# Side-chain replacements in a minibinder against a sigma-70 factor

The target was a sigma-70 family RNA polymerase sigma factor from Microbacteriaceae. Proteins of this family direct bacterial RNA polymerase to promoters.

Target sequence: MTAEAAAVPAVRHVSVATALNVPNFVEREAPALLDYFGRRVPAEDAADLLGETLVVVWRRVSVIPNDETRARMWLYGVARKVLSGHRRSTKRQTALAEKLRLELSVQPVHEATEFDRVREQIAQLPEIDREIIGLVYWEGFSLTEVAGILGMRPATVRSRHARARATLRLALGT

Starting binder, 63 residues: MNEKVLKKFKKELKELFKELLTMKNKDESSKKLKKFLKEFFKEFKKDFDFSEESDKKMKKKLL

Computed backbone of the complex, before any changes:
């Protein structure tokens, strides 16, 4: 018995189920999305970016894919665009503050943990490889889904993922 | 992570989004959503630390 034969009741997936329940979707996805932003920006900025992303969700509710997997992929596409806009704004602030010596990494007053090493090693990867690793291992996307989110060919994502994972395993001593 | 705070966040956000979908004024709706998130995060900022458990699961899958 193949999964496609066993799993197909009548029209369970058509018009009744095709309308995404947006409040349920936002309820389910918002915490993970906040965590996604929090790994990339300071905590207060992460809340702002979540807000911007959810405004887009609300304003574009009619174009959100009805399939939950594709809706989640669409959501992270939006999140990435919001993050890019934030980074451009941050670069303007950094350029404005170039007279400052802000080249020192700001070290928060907290003790380093064993998990700081994992995040530090991921941060040393090329930006696209960091995104692939994070989307797979924190957000739980498949490599095919990551390719869709990033607008990359699946073969390219698979190759970069394999190389990035090998690099991380070597750096973390396993 | 505080399970009680997370459950409250999810419930209130869901109810807010139901309301937002009925509003006609997009600027008012956007302000209401942003205000809710800003106030919730300010009140519960310390309870929204996801890093330790998420990192443990990620490290396990990565290795």
């Amino acid at each position: 018995m193949t999964a496609e034969a066993a799993a197909v009741p009548a029209v369970r997936h058509v018009s009744v189920a095709t309308a995404l329940n947006v409040p349920n979707f936002v309820e389910r996805e918002a915490p993970a999305l906040l965590d996604y932003f929090g790994r990339r920006v300071p905590a207060e900025d992460a809340a702002d970016l979540l807000g911007e992303t959810l405004v887009v969700v609300w304003r574009r509710v009619s174009v959100i894919p009805n399939d939950e997997t594709r809706a989640r992929m669409w959501l992270y596409g939006v999140a990435r665009k919001v993050l890019s806009g934030h980074r451009r704004s941050t670069k303007r602030q950094t350029a404005l503050a170039e007279k400052l010596r802000l080249e020192l990494s700001v070290q928060p007053v907290h003790e380093a943990t064993e998990f700081d090493r994992v995040r530090e090693q991921i941060a040393q990867l090329p930006e696209i490889d960091r995104e692939i690793i994070g989307l797979v291992y924190w957000e739980g996307f498949s490599l095919t889904e990551v390719a869709g989110i990033l607008g990359m060919r699946p073969a390219t994502v698979r190759s970069r993922h394999a190389r990035a994972r090998a690099t991380l395993r070597l750096a973390l001593g396993t | 992570m505080n399970e009680k705070v997370l459950k409250k966040f999810k419930k209130e956000l869901k109810e807010l989004f139901k309301e937002l979908l009925t509003m006609k004024n997009k600027d008012e709706s956007s302000k209401k959503l942003k205000k809710f998130l800003k106030e919730f995060f300010k009140e519960f900022k310390k309870d929204f630390d996801f890093s330790e458990e998420s990192d443990k699961k990620m490290k396990k899958k990565l290795l």

The site was mostly helical. Binder helices 1 and 2 lay across a hydrophobic target surface that included V26, L50, L54 and W58, bordered by charged residues such as E27, D48 and R59. Binder helix 3 met a second target patch around F115, Y137, W138 and R169.

All structures and outcomes here came from computation, and none was measured in an assay. Each step was made on the baseline, meaning the best design up to that point, and compared with it.

## Step 1: K26E + K38R + F41Y

K26E + K38R + F41Y gave a large predicted gain and became the baseline. In a binder loop, K26 had rested against target W58; E26 kept that contact and formed a salt bridge with target R59. On helix 2, K38 had lacked a steady partner, whereas R38 paired with target D48. Y41 extended the old phenylalanine's contact with target A47 to A43 and E44.

Binder D27 and S30 lost their polar links to target R59. Better charge matching plausibly outweighed this, although no single replacement could be credited.

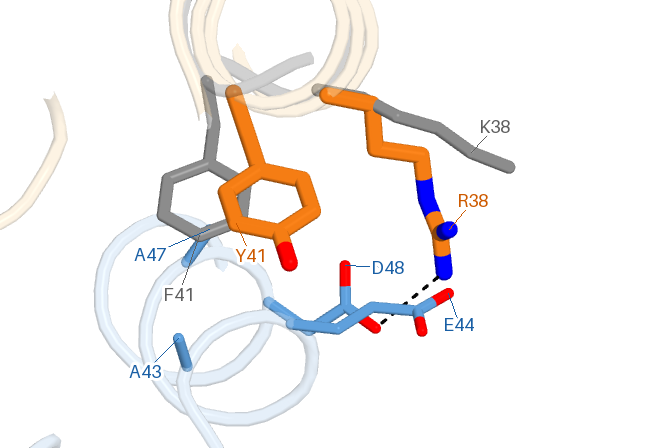
F41Y and K38R beside target A43, E44, A47 and D48, with old side chains in gray, new ones in orange and target residues in blue. Only one of the repeated predictions is pictured each time, with dashes for its possible hydrogen bonds; only those that persist from model to model count as bonds in the text.

## Step 2: L13R + L63I

L13R + L63I ranked far lower, and the binder could not be placed reliably. Its L13 had sat against target V26 and L54, while the terminal L63 had touched target R169 and L172. Pushing a charged arginine into a hydrophobic patch seemed the likelier cause, though the milder terminal change was not tested alone.

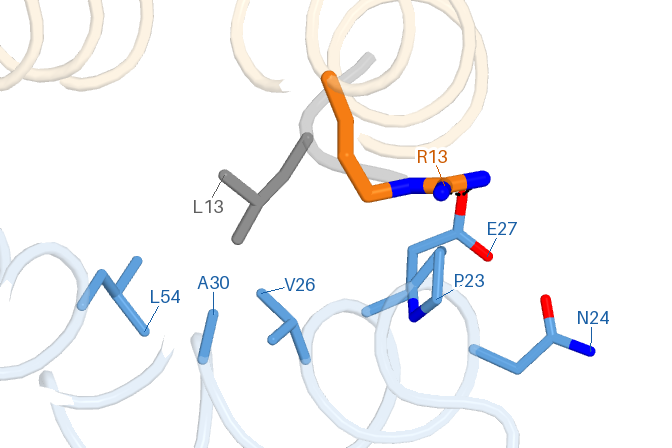
L13R among target V26, E27, A30 and L54.

## Step 3: F17A + S29Q + L63Y

Predicted binding was much weaker with F17A + S29Q + L63Y, and no dependable complex emerged. Binder F17 had nestled among target V22, V26, V57 and W58, a space that alanine's methyl group probably could not fill. The other replacements added bulk where the binder had met target W58 and R169, and may have contributed.

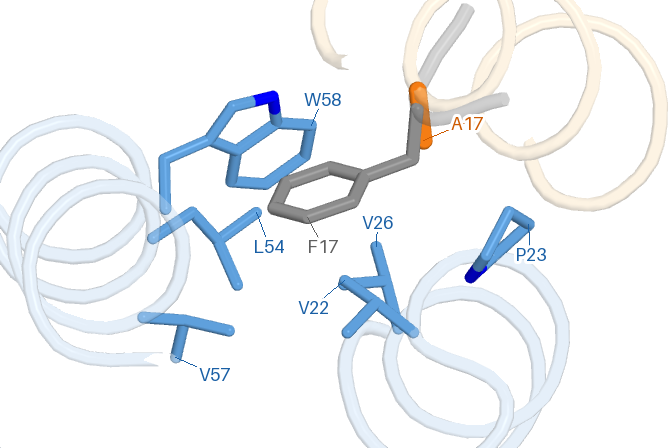
F17A with target V22, V26, V57 and W58.

## Step 4: L21T + S54L

L21T + S54L was predicted to be strongly deleterious, leaving the binding mode uncertain. Binder L21 had covered target P23 and V61, and the shorter, more polar threonine may have covered them poorly. Binder S54 had only grazed target D35 and W138, so a leucine there might also have crowded the interface.

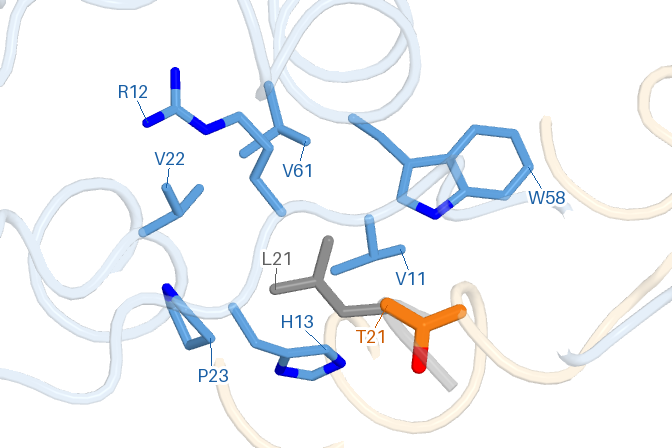
L21T near target V22, P23, W58 and V61.

## Step 5: K10P + K18V

K10P + K18V was far inferior by the score. Binder position 10 still touched target E27 and P31, and position 18 still touched target P23, so those contacts did not explain the loss. Proline may have strained helix 1, or removing the lysines may have reduced attraction to the acidic target E27.

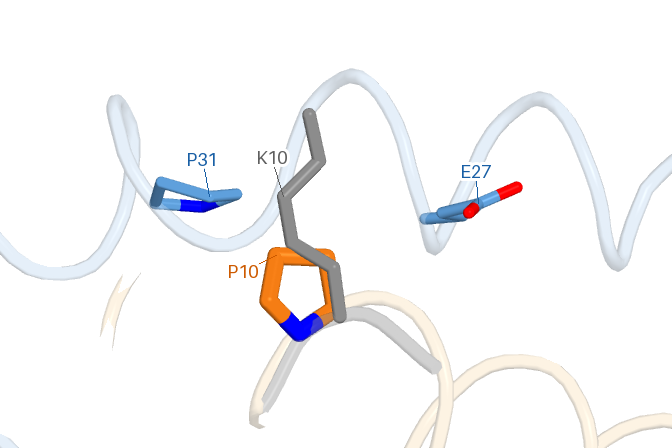
K10P next to target E27 and P31.

## Step 6: F17Y + L33F + D55L

A large predicted loss followed F17Y + L33F + D55L, with no trustworthy placement of the binder. Tyrosine added a hydroxyl where binder F17 had occupied a nonpolar pocket, and phenylalanine enlarged the side chain that had fitted against target L54 and V55. Leucine could reproduce neither binder D55's salt bridge to target R119 nor its hydrogen bond to target W138. Any of these could have been responsible.

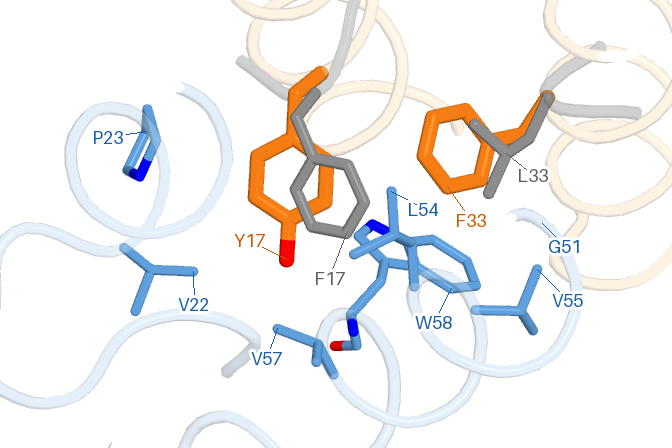
F17Y and L33F with target V22, L54, V55, V57 and W58.

## Step 7: S51N + K56M + L63E

S51N + K56M + L63E ranked lower than the baseline. Binder N51 lacked the backbone hydrogen bond that S51 had made with target D35, while M56 stayed against target F115 as lysine had. E63 kept the backbone bond to target R169 but traded packing against R169 and L172 for T174. The lost hydrogen bond and reduced hydrophobic cover were both plausible costs.

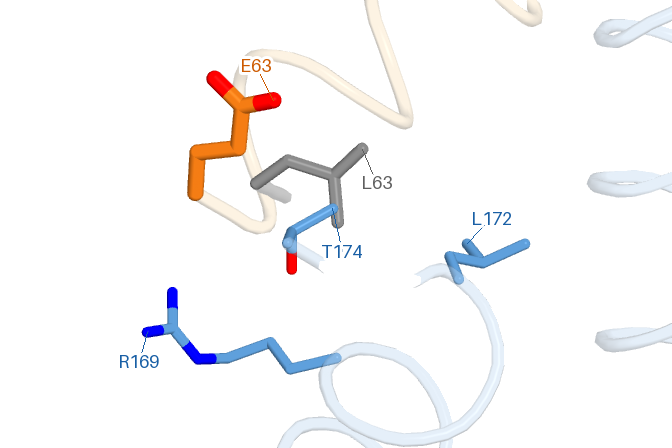
L63E beside target R169, L172 and T174.

## Step 8: F17V + L63M

With F17V + L63M, predicted binding was far weaker and the arrangement of the complex was unresolved. Valine was hydrophobic but probably too short to reach from target V22 across to W58 as binder F17 had. Methionine looked a gentler change at the terminus, where leucine had met target R169 and L172.

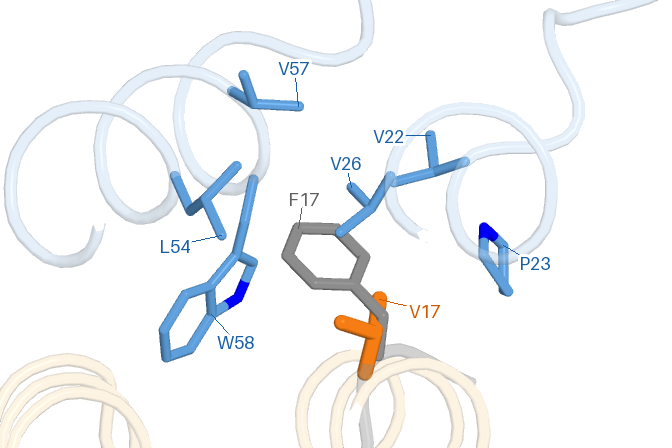
F17V among target V22, V26, V57 and W58.

## Step 9: F9W + L37F

F9W + L37F was predicted to be highly deleterious. Binder W9 retained contact with target A30 and P31 and added L50, while F37 reached target G51 and L54 as well as L50. Elsewhere, binder F50 lost its contact with target P31 and its backbone hydrogen bond to D35. The larger rings touched more of the target but may have shifted the binder's fit.

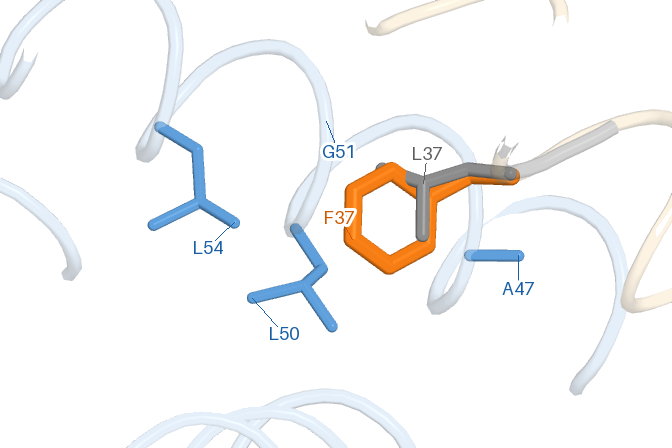
L37F with target A47, L50, G51 and L54.

## Step 10: F17H + S29A

F17H + S29A ranked far below the baseline and yielded no convincing complex. Histidine kept a ring at binder position 17, but a smaller, polar one that presumably suited the target's valine-lined pocket poorly. Alanine also removed the hydroxyl of binder S29, which had lain against target W58.

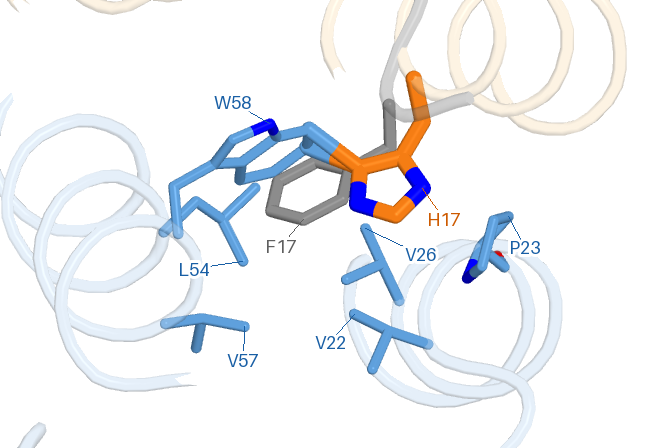
F17H alongside target V22, V26, V57 and W58.

## Step 11: S29N + L33S + R38K

S29N + L33S + R38K produced a large predicted loss, and the binder's position became uncertain. Serine removed most of the hydrophobic side chain with which binder L33 had covered target L54 and V55, a likely cost. Asparagine altered a contact with target W58, and lysine kept the charge but not the geometry of the arginine paired with target D48.

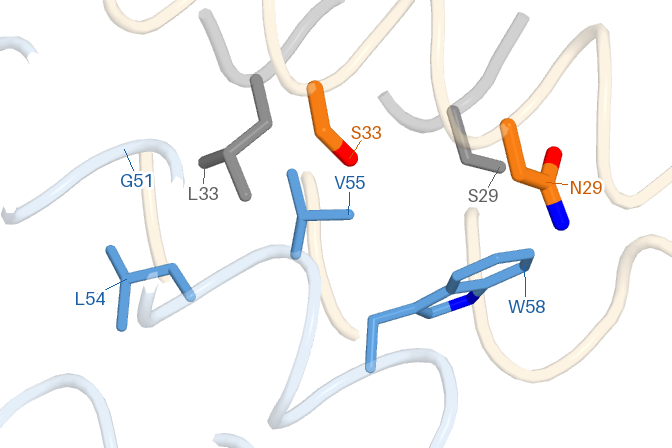
L33S and S29N near target G51, L54, V55 and W58.

## Step 12: F17I + S54T

By the score, F17I + S54T was greatly inferior, with no reliable bound structure. The change at binder S54, which had only brushed target D35 and W138, was modest. Suspicion therefore fell on the branched isoleucine, which probably could not mimic binder F17's flat ring against target V57 and W58.

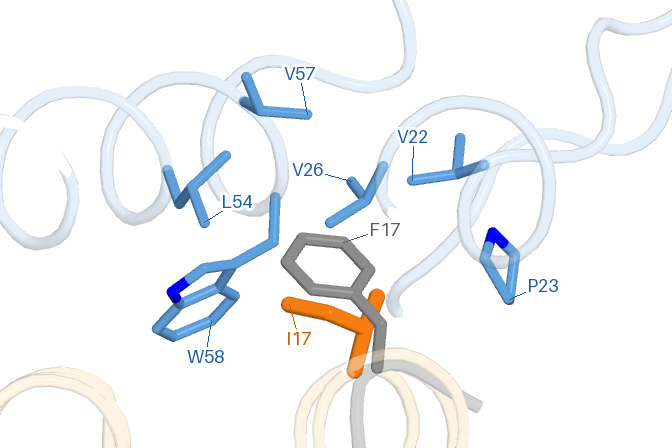
F17I with target V22, V26, V57 and W58.

## Step 13: E26N + S54D

Predicted binding weakened sharply with E26N + S54D, and the binder found no well-defined position. Neutral asparagine could not preserve binder E26's salt bridge to target R59. Aspartate at binder position 54 introduced a negative charge near target D35, so repulsion was an equally reasonable explanation.

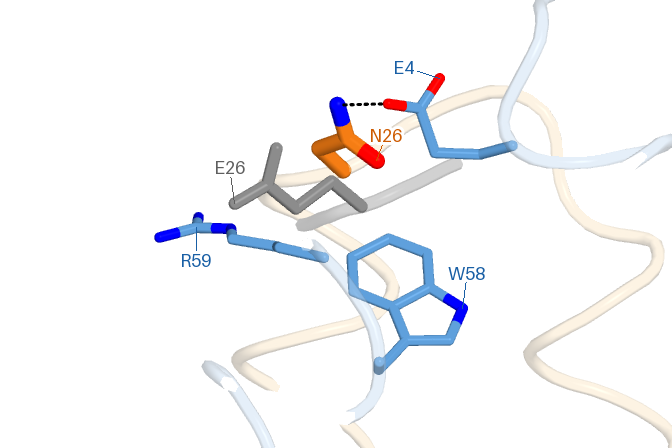
E26N with target E4, W58 and R59.

## Step 14: F9N + S51H + D55V

F9N + S51H + D55V ranked much lower, without a credible docked arrangement. Asparagine removed the binder ring that had covered target A30 and P31, and histidine added bulk where S51 had a backbone bond to target D35. Valine, like leucine in step 6, could not supply binder D55's polar bonds to target R119 and W138. The individual effects could not be separated.

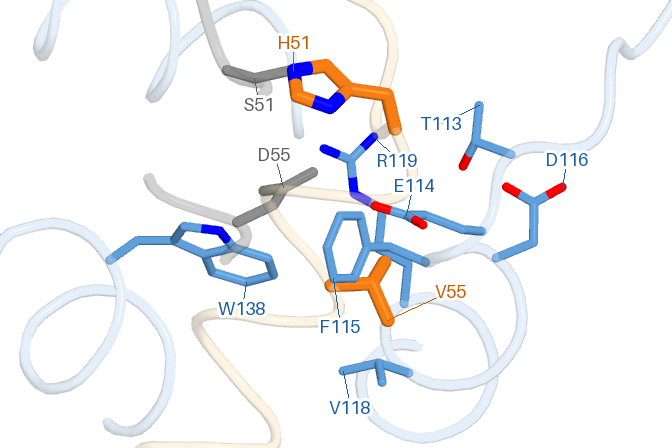
D55V and S51H, with the variant laid onto the baseline's pose, near target F115, V118, R119 and W138.

## Step 15: K10L + Y41R + L62A

K10L + Y41R + L62A brought a steep predicted loss. Binder L10 kept lysine's contacts with target E27 and P31, while R41 gave up tyrosine's packing against target A43, E44 and A47 for a salt bridge to D48. Binder L62 had lain against target Y137 and L168, with backbone hydrogen bonds to R165 and R169, but A62 held no steady contact. The new salt bridge apparently did not offset these losses.

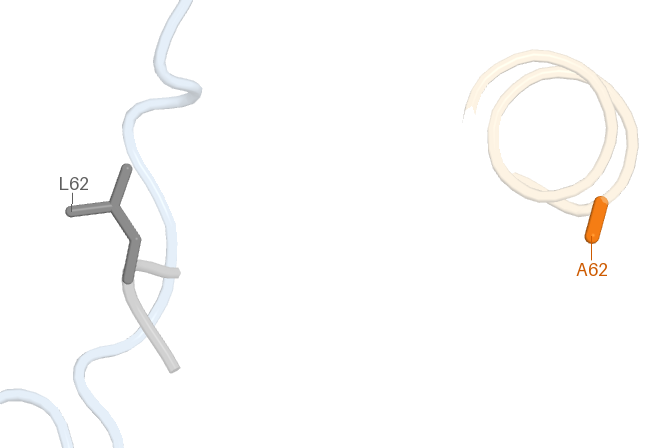
L62A, with the old binder laid onto the new pose and no target residue close enough to be drawn.

## Step 16: S30A + L37P

S30A + L37P was predicted to be beneficial and became the baseline. Binder S30 had rested on target V55, whereas A30 only skimmed V55, W58 and R59. Binder L37 had touched target L50, and P37 also met A47 and G51.

Binder L20, L21 and L33 all gained packing against target W58, while E26 lost its packing against target R59 and Y41 against A47. Proline often disrupts helices, but here its compact ring, perhaps helped by the alanine, may have let the binder settle closer.

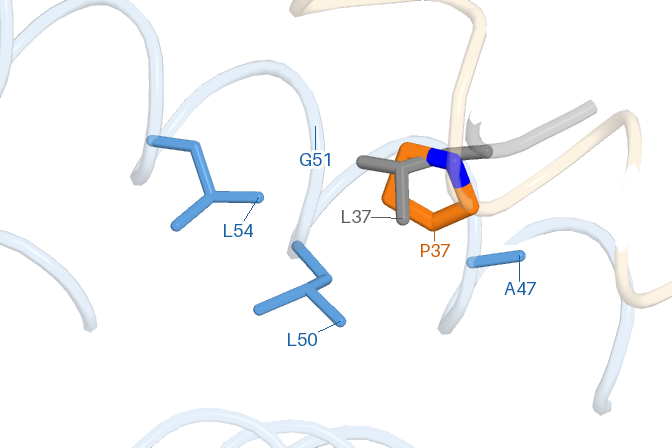
L37P beside target A47, L50, G51 and L54.

## The final design

The best design came from step 16 and ranked far higher than the start. It carried K26E + K38R + F41Y from step 1 together with S30A + L37P, and its interface was predicted with confidence.

Final sequence: MNEKVLKKFKKELKELFKELLTMKNEDESAKKLKKFPREFYKEFKKDFDFSEESDKKMKKKLL

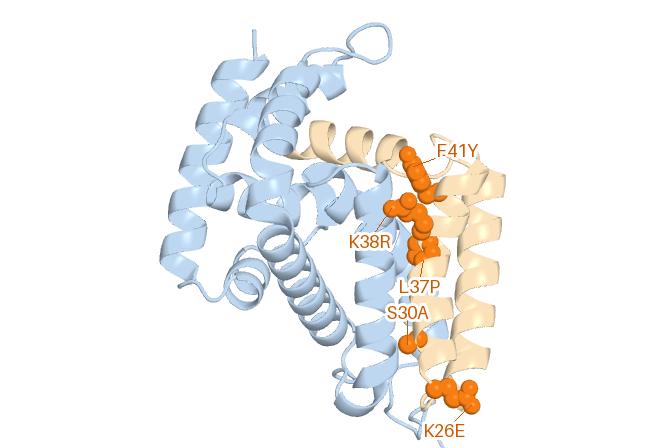
The whole final complex, with the target in pale blue, the binder in pale orange and side chains that differ from the start as orange spheres.

## What the predictions favored

On binder helix 1, the predictions favored hydrophobic F9, L13, F17 and L21 against the target surface spanning V22, V26, A30, L54 and W58. Phenylalanine at 17 had the most consistent support: variants with alanine, valine, isoleucine, histidine or tyrosine all ranked far lower, though each carried other replacements.

On binder helix 2, they favored L33 over target L54 and V55, and a compact P37 near target G51, accompanied by A30. At the acidic edge, binder R38 paired with target D48 and Y41 lay against target E44. Binder E26 arrived with these two but made no steady contact in the final complex.

Along binder helix 3 and the terminus, they favored an acidic D55 for target R119 and W138, with leucines at 62 and 63 against target Y137, L168 and L172. Binder K14, paired with target E27, and M58, packed against target V118 and W138, also carried the interface but were never varied.

The predictions argued against polar or shortened side chains at binder positions 13, 17, 21, 33 and 62, larger rings at 9 and 37 together, and nonpolar residues at 55. Because replacements always came in combination, each of these preferences remained an inference.